The target was an N-acetyltransferase domain-containing protein, represented by this sequence: MVIGCVEASHCSHALLAYHGGMAGSSLMVQTVRGTQVLPHLDAVAQLRISVFGAWPYLYQGDAAYERDYLAAYAASPDSVFVLARDGDAVIGASTGLPLLDDSDAFHAPFRAAGIDPAGVFYFGESVLLPAYRGQGIGHAFFDRREAHARALGRFASTAFCSVERAPDDPRQPADYRPNDAFWRKRGYAPQPGMRVHLQWAELQHGEIDHSLVVWTRALSQ

The starting design was a minibinder of 63 residues: MDPEVERIIRELARRAESSPRARRLLEIIERILRGYPDLSDDEAREAVREVLNQFGDPELAEL

Folding the sequences together gives this model.
């Protein structure tokens, strides 16, 4: 399973309101929690398969497996989905939950580093269709999840992970823009020695092991 | 507990020994109900029906 924040947009000046788009736009961002995520699982699963099929994840996804993965968020009372919509179409999604409510694979690097998983709010992914990038939706995804985690009042940090690839990998598209600068602008830093190891099917290569770097940000206030 | 939710849980439990899909649905439903003890009967029924719709094959979705 690919767990990582695939941030698909640069910082953008476009801002989405809760109950509608800016200046008559059909684009809007909607926060849903708890069991209210259930009606959206198929749409989010399809987005994950579409977006993670591209570099750097190259994920060969399965919609039934994806929906089952996302059910853990529905069962976590303090989880959050942030949906980006164009009219009725869900064109982007971003997820988070208390780290303790995610699988043990994600706890292990925190425990090994002496960080209590109970104090961590985990960002499972941000996925956004390419046509909608560059409009500030990526910032809205981080803003909404960080605000949610802060309002719960018990987390010292937010975290996510991102796949590592060799810098000269020939599969990298020539126009690929890494997300590292955006994440640093959001106040995140990669944590030396903190890795998650996940297995997923790559297109045309079958199930293989992947290493993901943990990124964290302190939640002050 | 809502009577329909109780019936669905009982039927999924009966099938779980021979059906991995029924076992998985039961696990998801039980996690949700445990995570949200304050759901009204109507809310619990709606959540359970949505789990069946999203995860069930045609037979299990009709429970």
């Amino acid at each position: 399973m690919v767990i990582g924040c695939v941030e698909a947009s640069h910082c953008s000046h476009a801002l989405l309101a809760y109950h509608g788009g800016m200046a008559g736009s059909s684009l809007m961002v909607q926060t849903v929690r708890g069991t209210q995520v259930l009606p959206h699982l198929d749409a989010v699963a399809q987005l994950r398969i579409s977006v993670f099929g591209a570099w750097p994840y190259l994920y060969q996804g399965d919609a039934a497996y994806e929906r089952d993965y996302l059910a853990a968020y529905a069962a976590s009372p303090d989880s959050v989905f942030v949906l980006a919509r164009d009219g009725d179409a869900v064109i982007g999604a971003s997820t988070g939950l208390p780290l303790l409510d995610d699988s043990d694979a994600f706890h292990a690097p925190f425990r090994a580093a002496g960080i209590d998983p109970a104090g961590v709010f985990y960002f499972g992914e941000s996925v956004l269709l390419p046509a909608y990038r560059g409009q500030g939706i990526g910032h809205a995804f981080f803003d909404r999840r960080e605000a949610h985690a802060r309002a719960l009042g018990r987390f010292a940090s937010t975290a996510f992970c991102s796949v590592e690839r060799a810098p000269d990998d020939p599969r990298q598209p020539a126009d690929y823009r890494p997300n590292d600068a955006f994440w640093r602008k959001r106040g995140y830093a990669p944590q030396p020695g903190m890795r998650v190891h996940l297995q997923w099917a790559e297109l045309q290569h079958g199930e293989i092991d992947h290493s993901l770097v943990v990124w964290t940000r302190a939640l002050s206030q | 507990m809502d009577p329909e939710v109780e019936r669905i849980i009982r039927e999924l439990a009966r099938r779980a020994e021979s059906s991995p899909r029924a076992r998985r649905l039961l696990e998801i439903i039980e996690r949700i109900l445990r995570g949200y003890p304050d759901l009204s009967d109507d809310e619990a029924r709606e959540a359970v029906r949505e789990v069946l719709n999203q995860f069930g094959d045609p037979e299990l979705a009709e429970l």

The site lay mainly on two helical stretches of the target. One offered the nonpolar side chains of Leu38, Pro39 and Leu41, with Gly34 and Thr35 at its beginning. The other ran from the charged pair Arg67 and Asp68, across the small side chains of Ala71, Ala72, Ala74 and Ala75, into a loop holding Ser76 and Pro77. All structures and binding effects described here were predicted by computation, and none was measured experimentally.

The binder faced this surface with its second and third helices. On helix 2, Arg24 formed a salt bridge with target Asp68, while Ile28, Arg31 and Ile32 covered the alanine patch. Tyr36, in the loop that followed, reached target Gly34, Thr35 and Pro77. On helix 3, Glu50, Val51, Gln54 and Phe55 met the region around target Leu38, Leu41 and Arg67. Each step edited the working design, meaning the best binder so far, and was judged against it.

The first step, Gly35Phe + Glu50Ser, was expected to reduce affinity. Gly35, at the end of binder helix 2, had only grazed target Ala75 and Pro77, whereas Glu50 had rested against target Leu38 and Pro39. The variant could not be placed reliably on the target, so its contacts were unknown. The ring may have lacked room, or serine may have been too short to replace glutamate, but the two effects could not be separated. The starting design was retained.

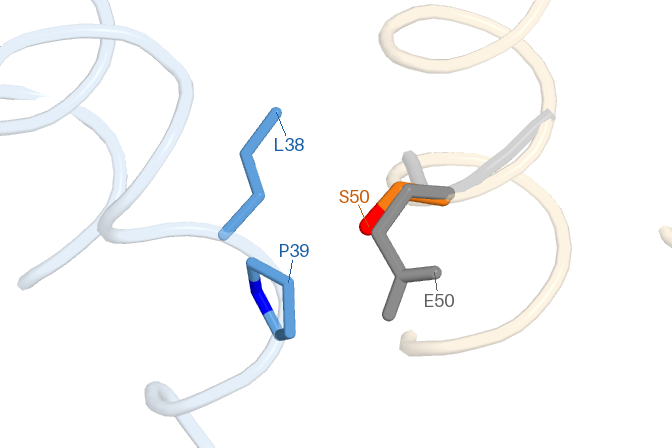
Glu50Ser is shown beside target Leu38 and Pro39, with the variant laid onto the earlier pose, the old side chain in gray, the new one in orange and target residues in blue. Dashes in these pictures mark polar contacts in a single prediction; the text goes by what most predictions agree on, which may be fewer bonds.

The second step, Phe55Leu, was expected to enhance affinity greatly. From helix 3, the phenylalanine had lain against target Leu41, Arg67 and Ala71, and leucine kept the contacts with Arg67 and Ala71. Elsewhere, binder Gln54 now met target Leu41, and binder Arg21 gained a salt bridge to target Asp68. Leucine probably offered enough nonpolar reach without the bulk of a ring, letting its neighbours settle more comfortably. This variant became the working design.

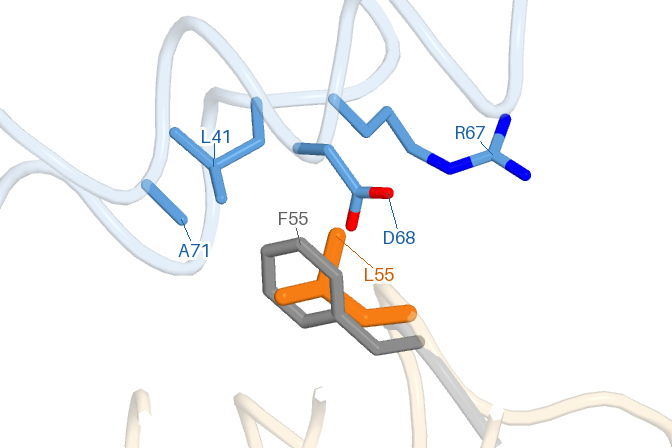
Phe55Leu is shown with target Leu41, Arg67, Asp68 and Ala71.

Next came Gln54Thr, which was expected to reduce affinity. The glutamine, on helix 3, had made hydrogen bonds to the backbone of target Leu38, Pro39 and Asp42, and its own backbone had bonded to target Arg67. Threonine preserved only the packing against target Leu41. Although both residues are polar, the short, branched threonine apparently could not reach the backbone groups available to a long amide. Gln54 stayed.

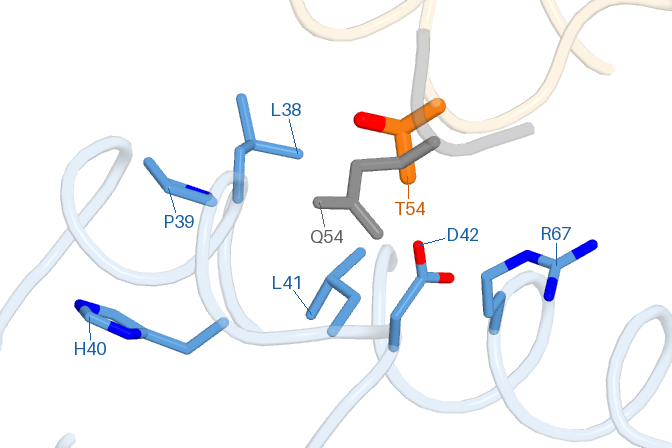
Gln54Thr is shown with target Leu38 through Asp42 and Arg67.

For Gly35Ala, the expected effect was to enhance affinity. Where glycine had only brushed target Pro77, the added methyl group sat against both Ala75 and Pro77. It plausibly filled a small nonpolar gap, and alanine's greater preference for helices may also have steadied the end of binder helix 2. The edit was carried forward.

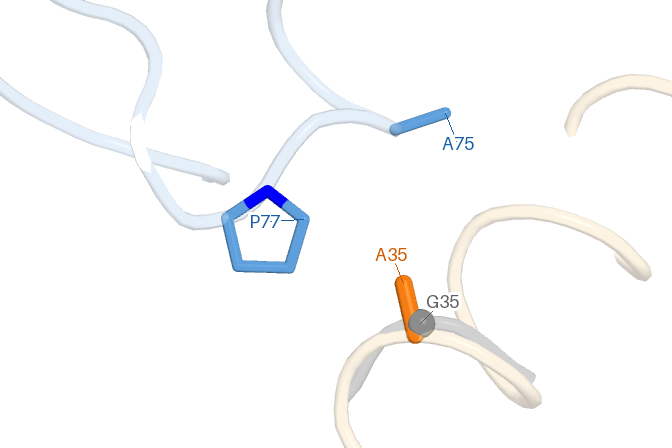
Gly35Ala is shown beside target Ala75 and Pro77.

The fifth step introduced Glu50Tyr and was expected to reduce affinity sharply. Both the old and the new side chain reached from helix 3 to target Leu38 and Pro39, so the contacts did not explain the loss. An aromatic ring might seem a natural partner for leucine and proline, but the nonpolar character of those neighbours was a poor guide here. The working design kept Glu50.

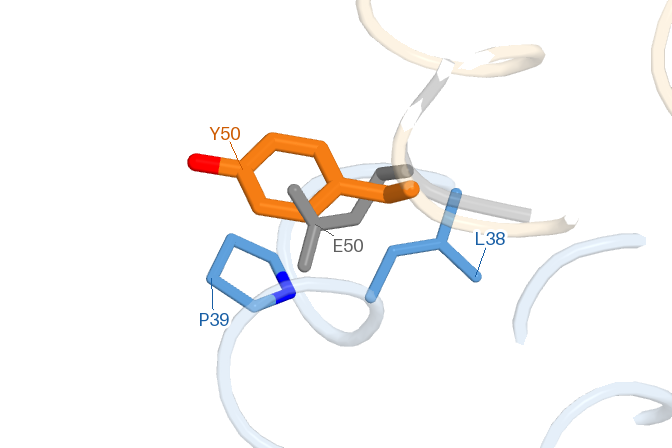
Glu50Tyr is shown with target Leu38 and Pro39.

The pair Ile32Val + Asn53Lys was expected to enhance affinity. On helix 2, valine kept isoleucine's contacts with target Ala74 and Ala75 but no longer reached Leu38. Position 53, on helix 3, had no lasting contact with the target before or after. Binder Gln54 gained a hydrogen bond to the backbone of target Leu41, and binder Leu55 came to rest against that same residue. In exchange, the binder lost the Arg21 salt bridge and the hydrogen bond from Tyr36 to the backbone of target Ala74.

The smaller valine may have let helix 3 sit better, although the lysine could have contributed through its charge or its preference for helices. Neither edit was tested alone, and both entered the working design.

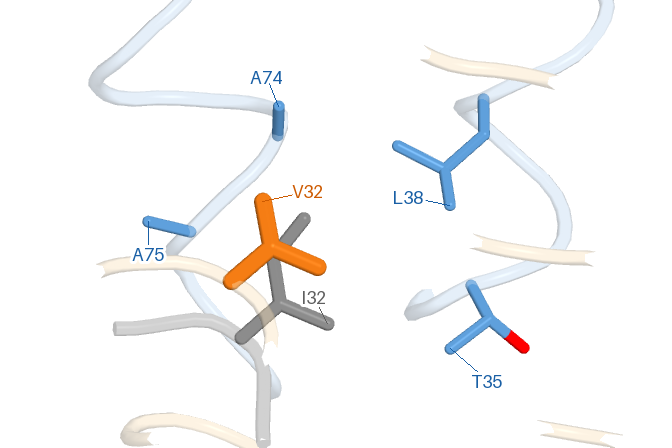
Ile32Val is shown with target Thr35, Leu38, Ala74 and Ala75.

The seventh step, Leu39Ala + Gln54Asp, was expected to reduce affinity greatly. Binder Leu39, in the loop after helix 2, had made only glancing contact with target Thr35. Binder Gln54, by contrast, had been hydrogen bonded to the backbone of target Pro39, Leu41 and Asp42. No dependable arrangement of the complex emerged for the variant. Aspartate is shorter than glutamine and cannot donate a side-chain hydrogen bond to a backbone carbonyl, which made it the likelier cause, though the loop edit could not be cleared. Both were discarded.

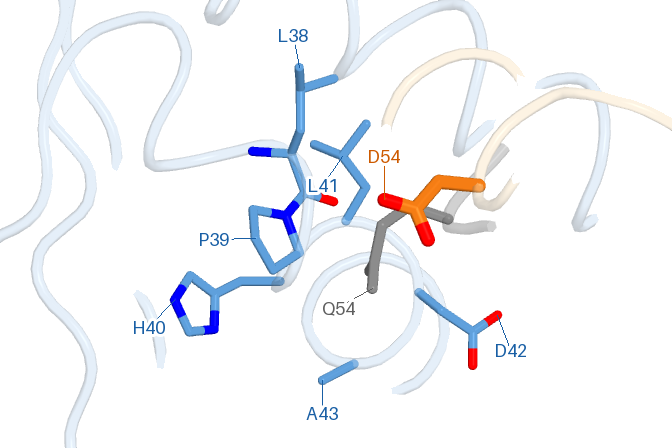
Gln54Asp is shown with the target stretch from Leu38 to Ala43.

With Arg14Glu + Leu39Phe, affinity was expected to stay about the same. Position 14, on binder helix 1, did not steadily engage the target with either charge, while the new phenylalanine made fuller contact with target Thr35. The binder recovered the Arg21 salt bridge and the Tyr36 bond to target Ala74, and its Gln54 now touched target Leu38. However, Tyr36 lost contact with target Gly34, and Gln54 lost its bonds to target Pro39 and Leu41. Gains and losses seemed to cancel, and neither edit was kept.

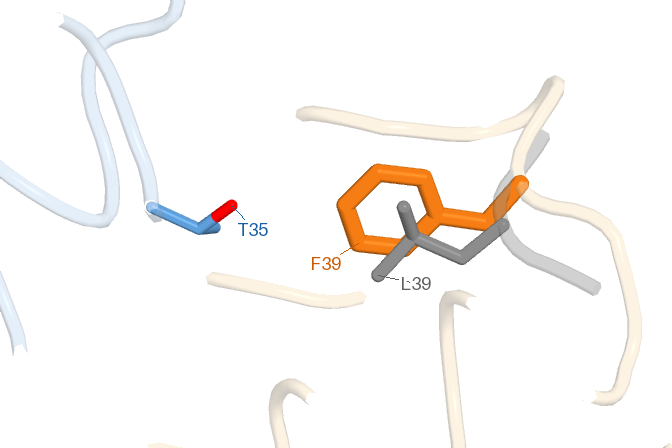
Leu39Phe is shown beside target Thr35.

Glu17Lys + Val51Ile followed and was expected to reduce affinity. Neither residue at position 17, on helix 1, held a steady contact with the target. At position 51, on helix 3, isoleucine lay against target Leu38 just as valine had. Binder Arg21 even regained its salt bridge to target Asp68, so the contacts gave no clear reason for the decline, and this step alone could not assign it to either edit. The working design was unchanged.

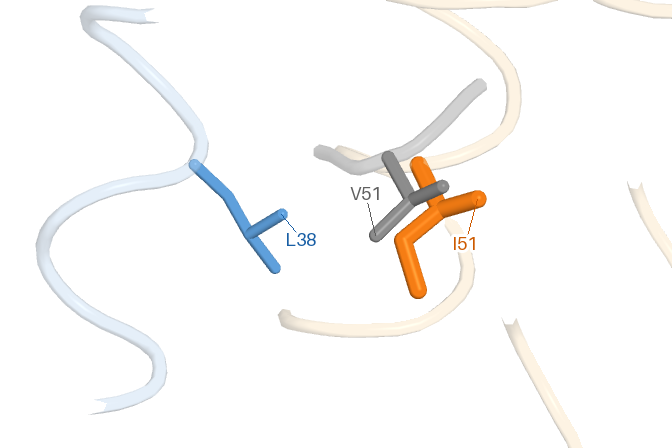
Val51Ile is shown beside target Leu38.

The tenth step, Glu62Lys, was expected to leave affinity essentially unchanged. This position lay on binder helix 4, and neither side chain made persistent contact with the target. The reversed charge was presumably too far from the site to matter, and the edit was not adopted.

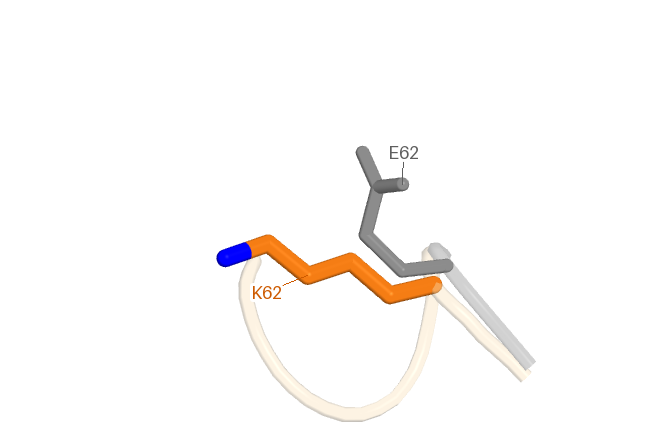
Glu62Lys is shown with no target residue near enough to be drawn.

Together, Ala44Gln + Ala47Val were expected to reduce affinity. Both lay on helix 3, where position 44 had no regular partner on the target in either form. Ala47 had skimmed target Leu38, whereas valine leaned on target Thr35, and binder Gln54 gained contact with target Leu38. These added contacts did not account for the result. A side chain branched at its beta carbon may have strained the helix or shifted its seating, but the glutamine could also have contributed. Both alanines were retained.

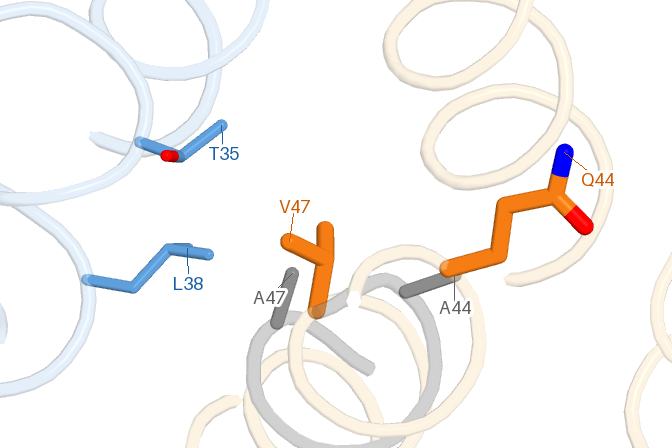
Ala47Val and Ala44Gln are shown with target Thr35 and Leu38.

The twelfth step, Arg24Leu + Ile28Tyr, was expected to reduce affinity severely. On helix 2, Arg24 had paired with target Asp68, and Ile28 had fitted against target Arg67 and Ala71. The variant's position on the target was too uncertain for new contacts to be read. Leucine could not form the salt bridge, and tyrosine may have been too large for the space over the target helix. Either could have caused the loss, and the pair was dropped.

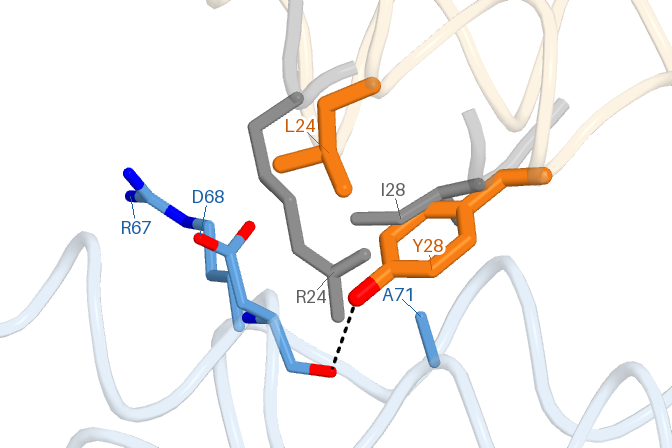
Ile28Tyr and Arg24Leu are shown with target Arg67, Asp68 and Ala71.

Arg24Lys was expected to have little effect on affinity. Lysine preserved the salt bridge to target Asp68 and also lay against that residue, while binder Arg31 gained contact with target Ala71. Either long, positively charged side chain therefore seemed able to serve here. With no clear advantage to the edit, the working design kept arginine.

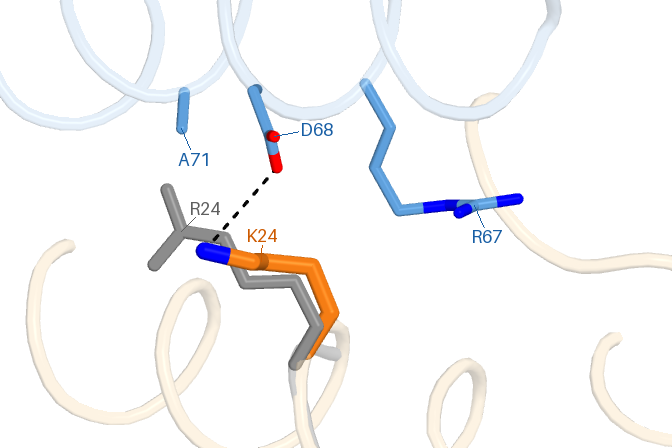
Arg24Lys is shown with target Arg67, Asp68 and Ala71.

Val51Ile, now made alone, was expected to reduce affinity. The side chain again met target Leu38. Binder Tyr36 regained its hydrogen bond to target Ala74, but binder Gln54 lost its bond to the backbone of target Leu41. That loss had not appeared in the ninth step, so it was unlikely to be the whole explanation. A reading that suited both steps was that the space beside target Leu38 accommodated valine better than a side chain one carbon larger. Val51 remained.

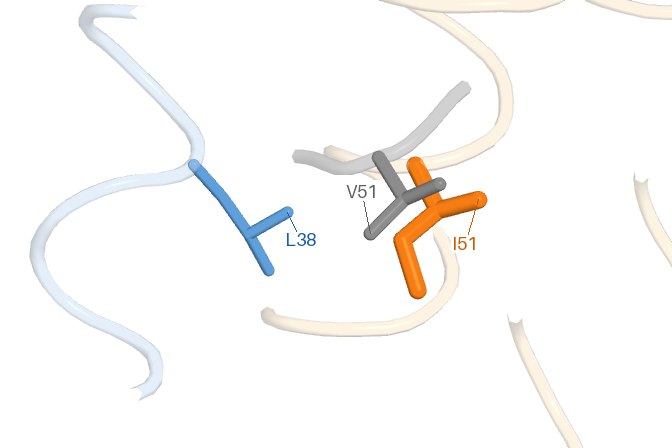
Val51Ile is shown with target Leu38.

When Leu39Phe was made alone, affinity was expected to remain much as before. The ring rested on target Thr35, and the same contacts were gained and lost at binder Arg21, Tyr36 and Gln54 as in the eighth step. The loop edit was thus enough to produce that rearrangement without Arg14Glu. It apparently traded some interactions for others of similar worth, and it was not carried forward.

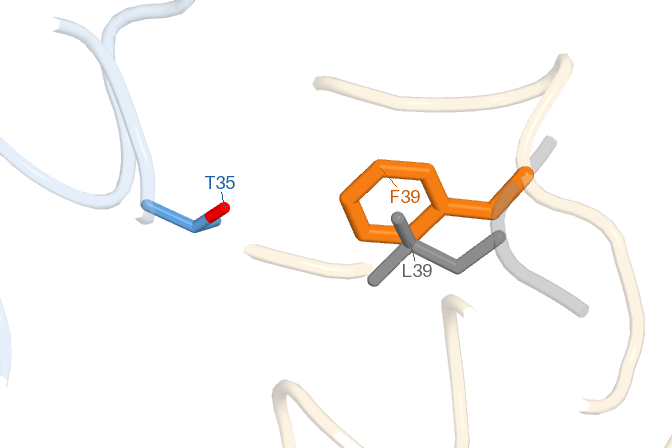
Leu39Phe is shown with target Thr35.

The sixteenth step, Tyr36Asn, was expected to reduce affinity by a wide margin. From the binder loop, tyrosine had covered target Gly34, Thr35 and Pro77 and made hydrogen bonds to the backbone of Thr35 and Ser76. Asparagine only just reached target Thr35 and Ala74. Binder Val32 also lost contact with target Ala75, binder Gln54 lost its bond to target Leu41, and binder Arg21 came near the like charge of target Arg67. A small amide seemingly could not replace a ring that spanned both stretches of the site, and Tyr36 was kept.

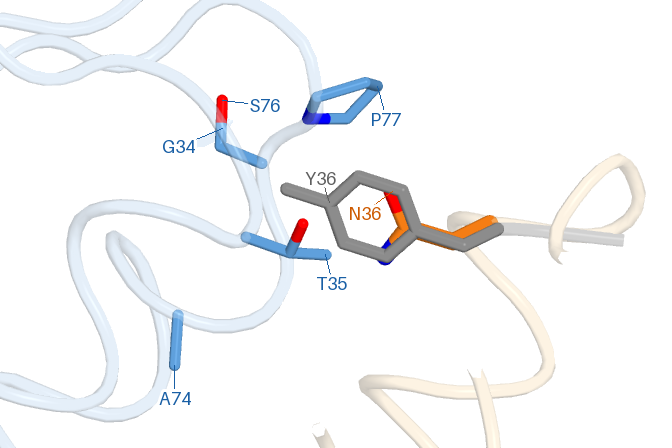
Tyr36Asn is shown with target Gly34, Thr35, Ala74, Ser76 and Pro77.

For Leu55Val, the expected effect was to reduce affinity greatly. Leucine had nestled against target Leu41 and Arg67, with its backbone hydrogen bonded to Arg67. Valine made only faint contact with target Leu41, Arg67 and Asp68, and the return of the bond between binder Tyr36 and target Ala74 did not compensate. Read alongside Phe55Leu, this suggested a narrow preference for size and shape, with phenylalanine too bulky and valine too short. Leucine stayed.

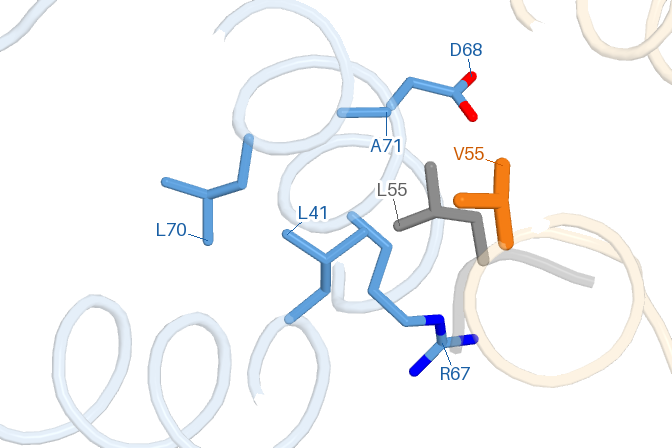
Leu55Val is shown with target Leu41, Arg67, Asp68, Leu70 and Ala71.

The best design overall was the one reached in the sixth step, carrying Ile32Val + Gly35Ala + Asn53Lys + Phe55Leu. These edits together were expected to enhance affinity greatly over the start, and the interface was predicted with confidence.

Its sequence was: MDPEVERIIRELARRAESSPRARRLLEIIERVLRAYPDLSDDEAREAVREVLKQLGDPELAEL

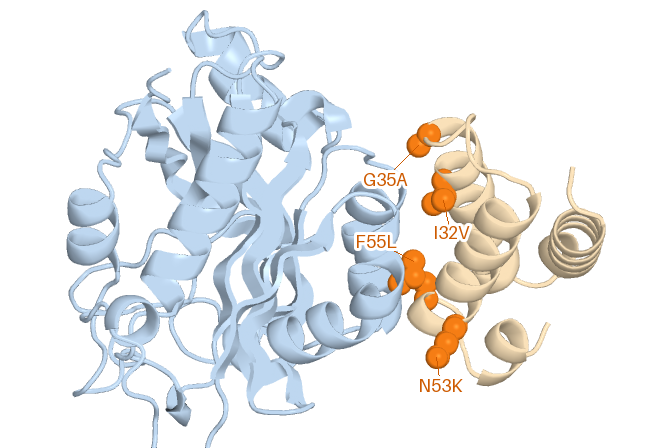
The whole final complex is shown with the target in pale blue, the binder in pale orange and the side chains that differ from the start as orange spheres.

For this target, the predictions favored a binder anchored by Tyr36, Gln54 and Leu55. Position 36 called for a large aromatic side chain able to bond to the target backbone, position 54 for a long, neutral amide reaching the backbone around target Pro39 to Asp42, and position 55 for a nonpolar side chain of leucine's shape between target Leu41 and Arg67. Around these anchors, the preferred design used compact nonpolar residues: Ala35 against target Ala75 and Pro77, Val51 against target Leu38, and Ile28 and Val32 over the alanine patch, although the last two were varied only in paired edits. It also kept Glu50 beside target Leu38 and Pro39, and a positive charge at position 24 opposite target Asp68, where arginine and lysine served about equally.

The predictions argued against shortening the three anchors and against extra bulk at binder positions 50, 51 and 55. Paired edits also cast doubt on aromatic rings at positions 28 and 35, while charge reversals away from the interface showed no predicted benefit. On the whole, the predictions favored side chains matched in size to this surface over larger ones that merely added contact.